# Antibody Fv mutations against the exodeoxyribonuclease 7 small subunit

Target, from Micrococcales (possibly one domain of the protein): MESEGTTSEPQELPEDIQALGYEEARDQLFSIVQTLERNQSGLEESIALWERSELLARRCEQWLDGARVRLDRALERQQDVPEESSSQD

Starting Fv: VH: QVQLVQSGAEVKKPGASVKVSCKASGYTFTHYVIHWVRQAPGQGLEWMGYIGPSNGKTKYNEKFKGKATMTSDTSASTAYMELSSLRSDDTAVYYCARLNSSPLSDDYWGQGTTVTVSS VL: DIVMTQSPSTLSASVGDRVTITCKASQSVTLFLAWYQQKPGKAPKLLISDASSLASGVPSRFSGSGSGTEFTLTISSLQPDDFATYFCQQSYEAPYTFGQGTKLEIK

Folding the sequences together gives this model.
């Protein structure tokens, strides 16, 4: 059986982060980076933004890891290539 | 471009139910959370909860647990909120919204659905 | 629940005035504070996110400041279009509570 995240067992993401779809998580992440780049925040506020950005990045990775697993399984079944892979949202 | 269009005003009697719809367009529906916010006449805004259409996850303000049920239909790009056992103090405007605390993303609100509960 | 308390509840001002509205949280929300403007019969509109970041299309006369438990919305030179009700909202932890609102009226 193949497993995801064998080197890091992630703590469950906060509920509000888990509810986000990929684009929302990505957009929020990019917005935080832009806010930090403007360098208008104090140290504690910047840390809070960095902490949230890490959670958002993990949400994005969760989506990408799901896509990677699906692709890996399709490649393992190459001898049965009569069908195209189904897309998954 | 991005639009949230809500169902029309409703007049209900106490004890009835109502289901408000919120049809999304102009973006990928499953990629953004939908929040519900109510505003009683002459009052402020009150956060009711959210639904994440990507996986159906919901969170309710405790005040509205048992009153509100939030669902979505991804094939119709539509979120729903059902209010049960209506009372006169459920009279309010109900908004669906893509609330976004991100500086780069705009918020988008539906036009609001007025629900009036009267005998 | 984090209680958000705005002051004042009603503010009378003239065009050209500098206006400040405050929002206090019952516990720290770090930077996760937004400001909204609402006009009668309309949905709210985002002005400020993350305490100080101006939303797209919002005039530069609006600004936000603060962190933790105290936040301020400032309108540097009040325009006729700015007479509305203003709400803060925290997004630190659910329920994502709003302040009670500040009605800005023409003097």
């Amino acid at each position: 059986m193949e497993s995801e995240g064998t080197t890091s067992e992630p703590q469950e993401l906060p509920e509000d982060i888990q509810a986000l779809g990929y684009e929302e998580a990505r957009d929020q992440l990019f917005s935080i980076v832009q806010t930090l780049e403007r360098n208008q925040s104090g140290l504690e506020e910047s840390i809070a933004l960095w902490e949230r950005s890490e959670l958002l990045a993990r949400r994005c990775e969760q989506w990408l890891d799901g896509a990677r697993v699906r692709l890996d399984r399709a490649l393992e079944r190459q001898q049965d290539v009569p069908e195209e892979s189904s897309s998954q949202d | 471009q991005v639009q949230l269009v809500q169902s029309g005003a409703e007049v209900k009697k106490p004890g009835a139910s109502v289901k408000v719809s919120c049809k999304a367009s102009g973006y990928t529906f499953t990629h953004y959370v939908i929040h519900w916010v109510r505003q009683a006449p002459g009052q402020g805004l009150e956060w009711m909860g959210y639904i994440g259409p990507s996986n159906g996850k919901t969170k309710y303000n405790e005040k509205f647990k048992g009153k509100a049920t939030m669902t979505s239909d991804t094939s119709a790009s539509t979120a729903y909120m059902e209010l049960s056992s209506l009372r006169s103090d459920d009279t309010a405007v109900y908004y669906c919204a893509r609330l976004n605390s991100s500086p780069l993303s705009d918020d988008y609100w539906g036009q609001g659905t007025t629900v009036t509960v009267s005998s | 629940d984090i209680v958000m308390t705005q002051s004042p509840s009603t503010l009378s001002a003239s065009v050209g005035d500098r206006v400040t509205i405050t929002c206090k949280a019952s516990q720290s929300v770090t930077l996760f504070l937004a400001w909204y403007q609402q006009k009668p019969g309309k949905a709210p509109k985002l002005l400020i996110s993350d305490a100080s970041s101006l939303a797209s299309g919002v005039p530069s006369r609006f600004s936000g400041s603060g962190s933790g438990t105290e936040f301020t919305l400032t309108i540097s030179s009040l325009q006729p279009d700015d007479f509305a009700t203003y709400f803060c909202q925290q997004s630190y932890e659910a329920p994502y509570t709003f302040g009670q609102g500040t009605k800005l009226e023409i003097k």

The site on this exonuclease subunit was mostly helical. An acidic stretch from Glu15 to Asp27, including a short loop at Leu20 and Gly21, faced CDR-H1 and CDR-H2. The target's Gln28, Phe30 and Ser31 met CDR-H3, while its Leu49 and Arg52 met CDR-L1.

Numbering is sequential along each chain. Binder residues are labelled heavy or light, and unlabelled numbered residues belong to the target. "The parent" means the best design at that point. All structures and binding effects were computed, and none has been tested experimentally.

## 1. Heavy H31S

Heavy His31 in CDR-H1 lay against Glu23, hydrogen-bonded to it, and shared a backbone hydrogen bond with Gly21. Benchmarked against the parent, the mutant ranked about equally for predicted binding and was not kept.

Serine retained both interactions with Glu23, while its backbone bonded to Glu24 instead of Gly21. A small polar side chain apparently covered most of what the imidazole did.

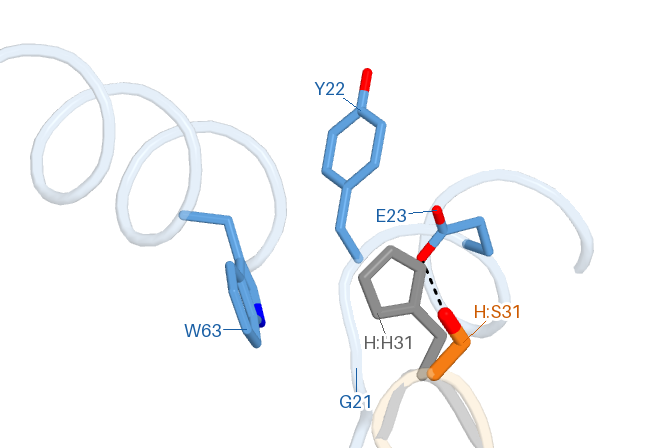
Heavy H31S with Gly21, Tyr22, Glu23 and Trp63, showing the old side chain in gray, the new one in orange and target residues in blue. Dashes in these pictures mark polar contacts in a single prediction; only those that persist from model to model count as bonds in the text.

## 2. Heavy S54N

Heavy Ser54 in CDR-H2 rested against Trp63. Asparagine was predicted to make the Fv a tighter binder, and this mutant became the parent.

The new residue hydrogen-bonded to Arg59 and the backbone of Ala19. An amide reaches farther than a serine hydroxyl and has separate donor and acceptor groups, which probably let it bridge these two parts of the target.

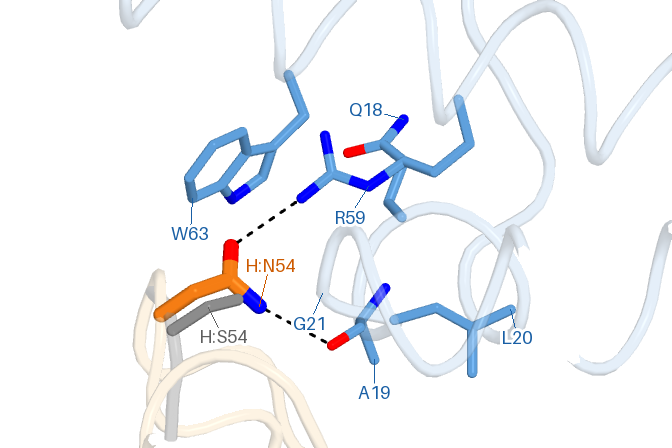
Heavy S54N with Ala19, Arg59 and Trp63.

## 3. Heavy H31D

In the new parent, heavy His31 touched Glu23 and Trp63 and still had its backbone bond to Gly21. The prediction for aspartate was impaired binding, so histidine stayed.

Aspartate made a backbone bond to Glu24, as serine had, and heavy Tyr50 gained a bond to the Glu15 backbone. However, the new carboxylate sat close to that of Glu23. Since neutral serine was tolerated, charge repulsion was a likelier cause than loss of the ring.

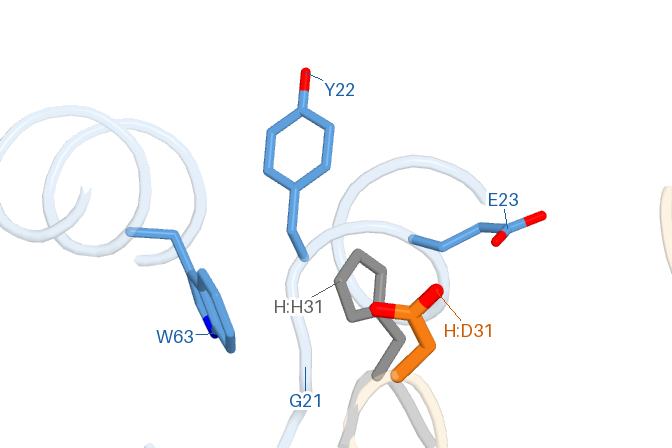
Heavy H31D beside Gly21, Tyr22, Glu23 and Trp63.

## 4. Heavy N54L

Heavy Asn54 linked the Ala19 backbone to Arg59. With leucine there, modelled target engagement was greatly reduced, and the parent was retained.

The mutant could not be placed reliably on the target, leaving no contacts to interpret. Leucine is close to asparagine in size, but its side chain cannot hydrogen-bond, so losing the polar bridge was a plausible cause.

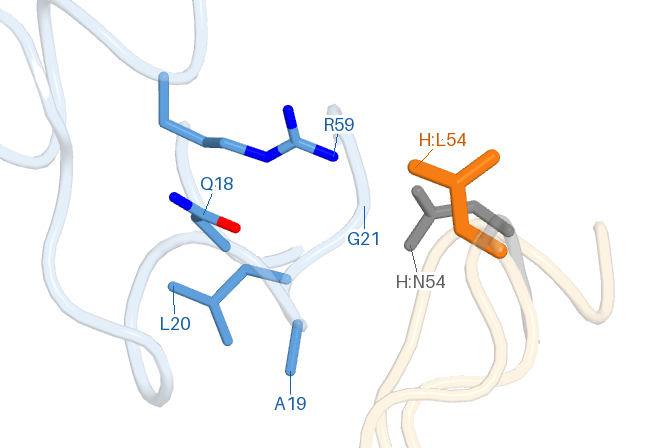
Heavy N54L near Gln18, Ala19 and Arg59.

## 5. Heavy Y32I

Heavy Tyr32 in CDR-H1 lay across Glu23 and Glu24 and hydrogen-bonded to Asp27. Predicted binding deteriorated sharply with isoleucine, and the mutation was dropped.

Here too, the bound arrangement was uncertain. A short, branched hydrocarbon presumably could replace neither the flat ring over the glutamates nor the hydroxyl at its tip.

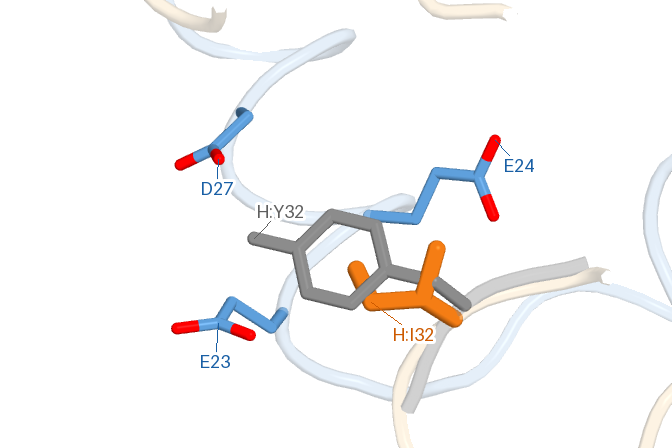
Heavy Y32I with Glu23, Glu24 and Asp27.

## 6. Light F32V

Light Phe32 in CDR-L1 sat against Leu49 and Arg52. Compared with the parent, the valine mutant ranked lower for predicted binding and was set aside.

Valine made no lasting contact with the target. A phenyl ring can cover both a leucine and the aliphatic stem of an arginine, and valine, though also hydrophobic, was probably too short to reach them.

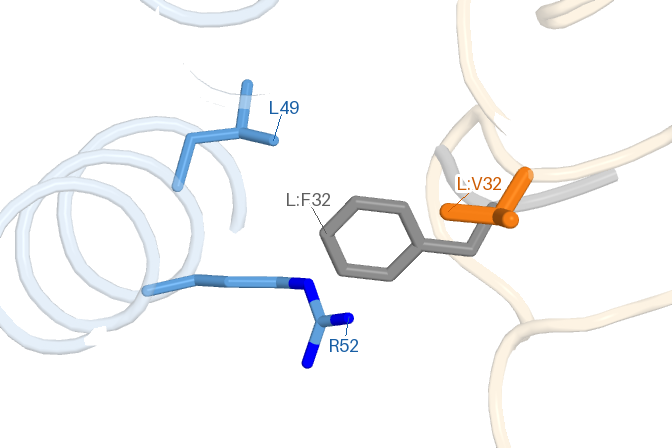
Light F32V opposite Leu49 and Arg52.

## 7. Light Y96S

Light Tyr96 in CDR-L3 only grazed Asp16. Serine was predicted to make the Fv a far looser binder, so tyrosine remained.

Serine had no consistent target contact, and the Fv docked differently. So faint an original contact did not explain so large a loss. This position often lies where the heavy and light domains meet, so the ring may have supported the shape of the binding surface.

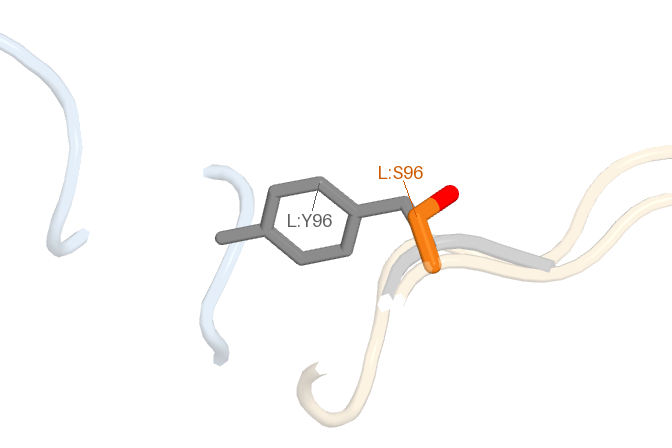
Light Y96S, with the parent superimposed on the new pose and no target residue near enough to draw.

## 8. Heavy Y50R

Heavy Tyr50 in CDR-H2 leaned on Asp16 and Ala19 and hydrogen-bonded to the Asp16 backbone. Modelling gave severely impaired binding for arginine, which was not carried forward.

Arginine formed a salt bridge with Asp16, bonded to the Glu15 backbone and still touched Ala19. Elsewhere, hydrogen bonds disappeared between heavy His31 and Gly21, heavy Tyr32 and Asp27, and heavy Asn54 and Ala19. Accommodating the charge pair seemingly disturbed both loops, at a cost the salt bridge could not repay.

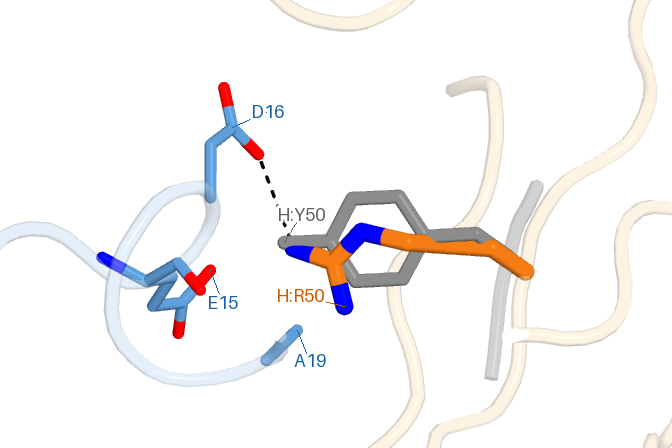
Heavy Y50R with Glu15, Asp16 and Ala19.

## 9. Heavy K57I

Heavy Lys57 in CDR-H2 ran along Gln18 and Ala19, with a hydrogen bond to Gln18. Computed target engagement improved with isoleucine, and this mutant became the parent.

Isoleucine gave up the hydrogen bond but stayed against both residues. Nonpolar packing therefore seemed the useful part of the contact, and a less flexible side chain may have supplied it without the cost of partly burying a charge.

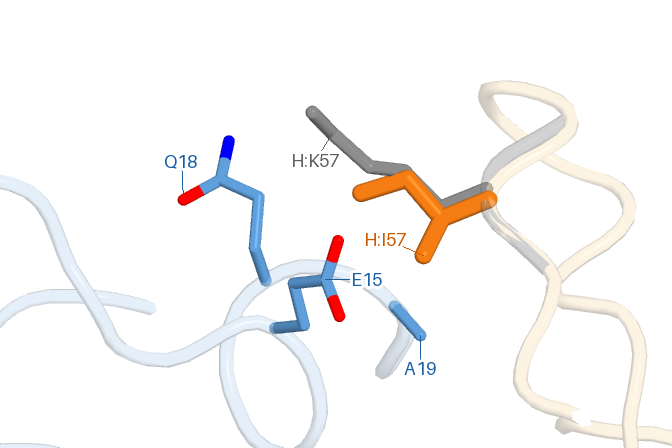
Heavy K57I beside Glu15, Gln18 and Ala19.

## 10. Heavy L99F

Heavy Leu99 in CDR-H3 had no persistent contact with the target. Predicted binding held about steady with phenylalanine, leaving the parent unchanged.

The ring just brushed Glu24. Heavy Ser101 gained hydrogen bonds to Asp27 and the Gln28 backbone, while heavy Leu104 came away from Phe30. These changes along the loop may have roughly cancelled.

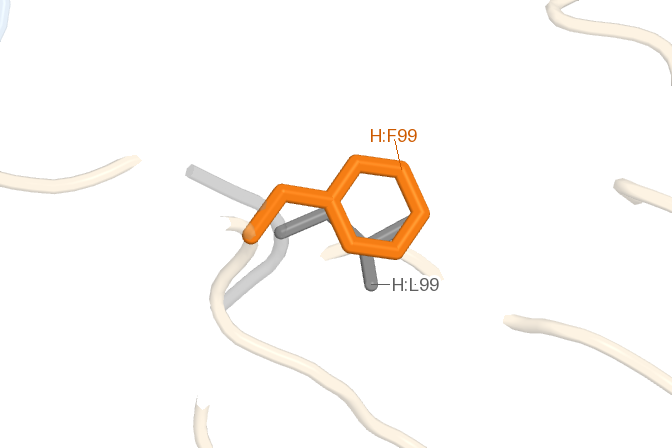
Heavy L99F, with no target residue near enough to draw.

## 11. Heavy Y32K

In this parent, heavy Tyr32 covered Glu23 and Glu24 and hydrogen-bonded to Glu23 and Asp27. The lysine mutant ranked far below the parent for predicted binding and was discarded.

Lysine kept only the Glu24 contact and formed no salt bridge despite its acidic surroundings. Heavy Ser101 picked up Gln28, but heavy His31 lost its bonds to the Gly21 and Glu23 backbones, and heavy Asn54 lost its bond to Ala19. The tyrosine probably helped seat these other residues too.

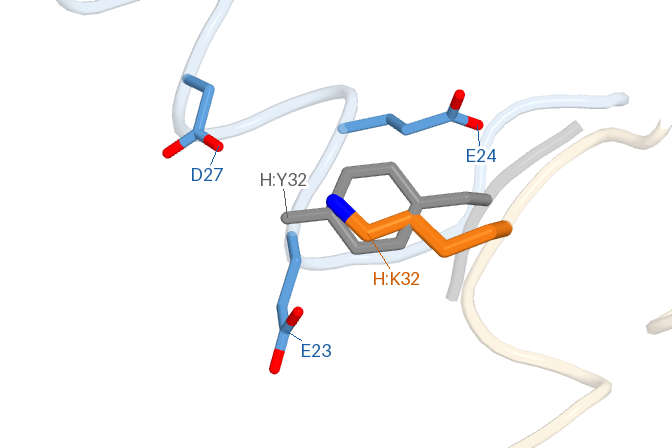
Heavy Y32K among Glu23, Glu24 and Asp27.

## 12. Heavy Y32M

Methionine replaced the same heavy Tyr32, which contacted Glu23, Glu24 and Asp27. The mutant was expected to be a much looser binder than the parent and was not kept.

Methionine touched only Glu24. Heavy His31 and heavy Asn54 lost the same bonds as with lysine, although light Ser28 gained one to Glu45. With branched, charged and flexible nonpolar replacements all faring badly, the position appeared to need tyrosine's ring, its hydroxyl or both.

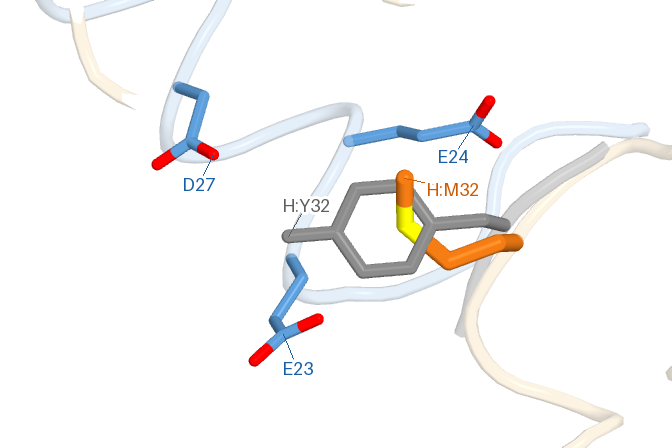
Heavy Y32M near Glu23, Glu24 and Asp27.

## 13. Heavy I57V

Heavy Ile57 nestled against Gln18 and Ala19, and valine shortened it by one carbon. The computed result was strongly impaired binding, so isoleucine stayed.

Valine touched Glu15 and Ala19, and heavy Tyr50 gained a bond to the Glu15 backbone. Both lysine and isoleucine had reached Gln18, suggesting that this contact mattered, although the size of the drop was hard to explain from contacts alone.

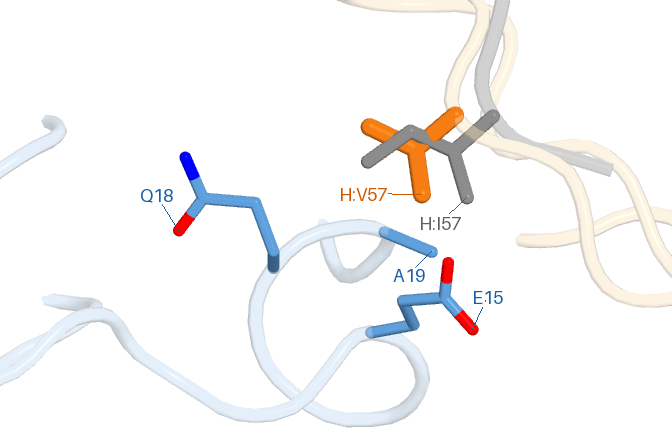
Heavy I57V with Glu15, Gln18 and Ala19.

## 14. Heavy L104W

Heavy Leu104 in CDR-H3 rested on Asp27 and Phe30. With tryptophan, modelled engagement was comparable to the parent's, and leucine was retained.

Tryptophan contacted Phe30 alone. Light Thr30 gained contact with Ala48, and light Leu31 and light Ser67 with Glu45, while light Phe32 lost the target's Ile32. The extra bulk seemed to redistribute contacts without a net benefit.

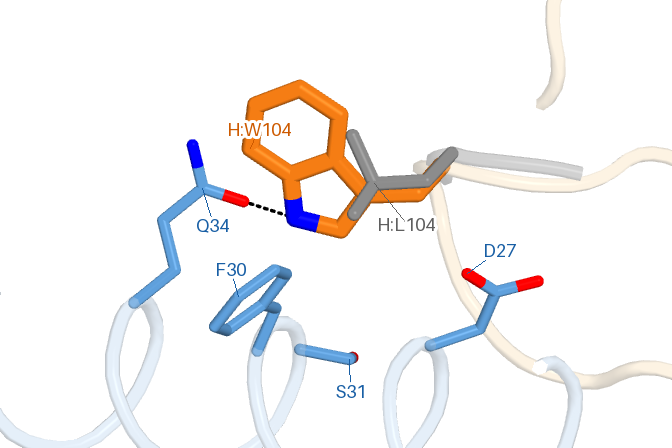
Heavy L104W with Asp27, Phe30, Ser31 and Gln34.

## 15. Light T30V

Light Thr30 in CDR-L1 lay against Glu45. Predicted binding improved with valine, and this mutant became the parent.

Valine kept Glu45 and added Leu49. Swapping a hydroxyl for a methyl preserved the branched shape and probably extended the hydrophobic patch beside light Phe32. The heavy chain may also have contributed, as heavy His31 now touched Tyr22, heavy Lys59 touched Asp16, and heavy Tyr50 bonded to the Glu15 backbone.

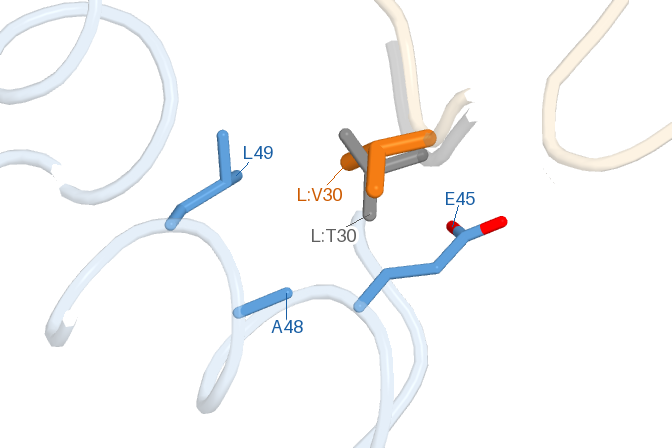
Light T30V beside Glu45, Ala48 and Leu49.

## 16. Heavy N54W

Heavy Asn54 bonded to Arg59 and the Ala19 backbone and, in this parent, also touched Trp63. The tryptophan mutant ranked below the parent for predicted binding and was dropped.

The indole lay against Trp63 and Arg70 but made neither hydrogen bond. Light Val30 gained Ala48, whereas heavy His31 lost Tyr22 and heavy Lys59 lost its packing and salt bridge with Asp16. As with leucine, nonpolar surface seemed a poor substitute for the amide.

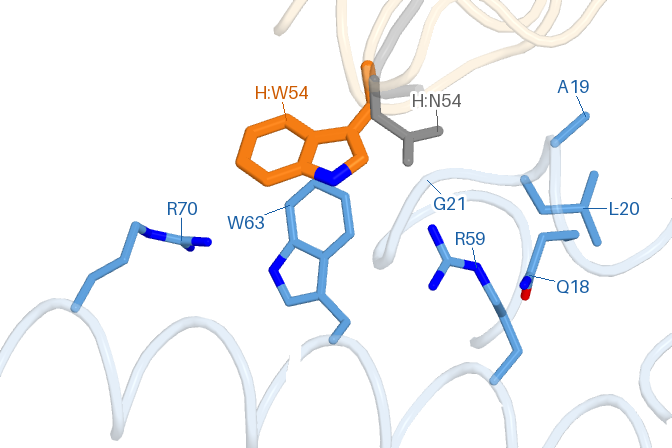
Heavy N54W with Ala19, Arg59, Trp63 and Arg70.

## 17. Light F32D

Light Phe32 now contacted the target's Ile32 as well as Leu49 and Arg52. Aspartate was predicted to make the Fv a looser binder, so phenylalanine remained.

Aspartate found no stable partner, not even Arg52. Heavy Tyr50 also lost hydrogen bonds to Asp16 and the Glu15 backbone, and heavy Lys59 no longer lay against Asp16. Together with the valine result, this suggested that the patch needed a large hydrophobic side chain.

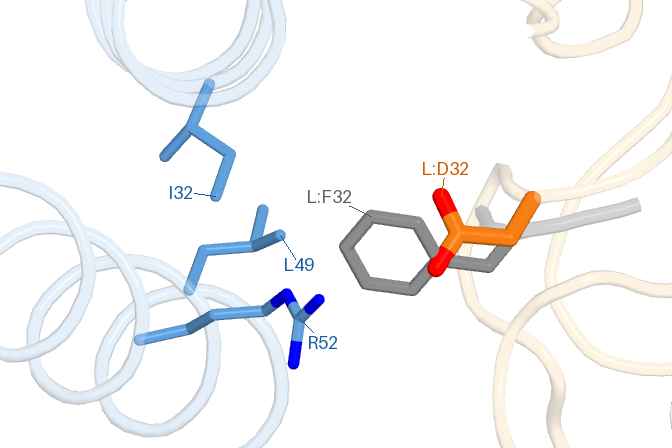
Light F32D opposite the target's Ile32, Leu49 and Arg52.

## What this target wants from a binder

The best design combined heavy S54N/K57I with light T30V. It ranked far above the start for predicted binding, and its interface was modelled with confidence.

Final Fv: VH: QVQLVQSGAEVKKPGASVKVSCKASGYTFTHYVIHWVRQAPGQGLEWMGYIGPNNGITKYNEKFKGKATMTSDTSASTAYMELSSLRSDDTAVYYCARLNSSPLSDDYWGQGTTVTVSS VL: DIVMTQSPSTLSASVGDRVTITCKASQSVVLFLAWYQQKPGKAPKLLISDASSLASGVPSRFSGSGSGTEFTLTISSLQPDDFATYFCQQSYEAPYTFGQGTKLEIK

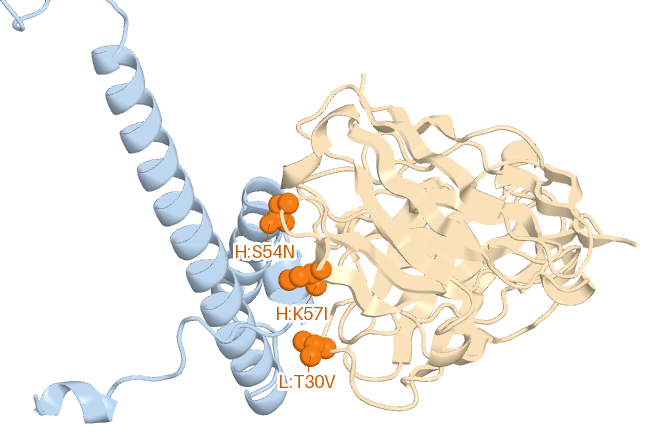
The final complex, with the target in pale blue, the binder in pale orange and side chains that differ from the start as orange spheres.

On the acidic stretch, the predictions favored tyrosines at heavy 32, over Glu23 and Glu24, and at heavy 50, against Asp16 and Ala19. They also favored keeping light Tyr96, which hydrogen-bonded to Asp16 in the final model. Heavy 54 did best with a compact amide joining Ala19 to Arg59, and heavy 57 with a hydrophobic residue long enough to reach Gln18. Around Leu49, the preference was for valine at light 30 and a phenyl ring at light 32. There was more latitude at heavy 31, which accepted serine, and at heavy 99 and 104, which accepted larger aromatics without gain.

The predictions disfavored placing an acid beside Glu23, replacing the heavy 54 amide with a hydrophobic group, and shortening the side chains at heavy 57 or light 32. They also argued against trading an interface aromatic for a complementary charge: even on this acidic surface, lysine and arginine ranked far below the tyrosines they replaced.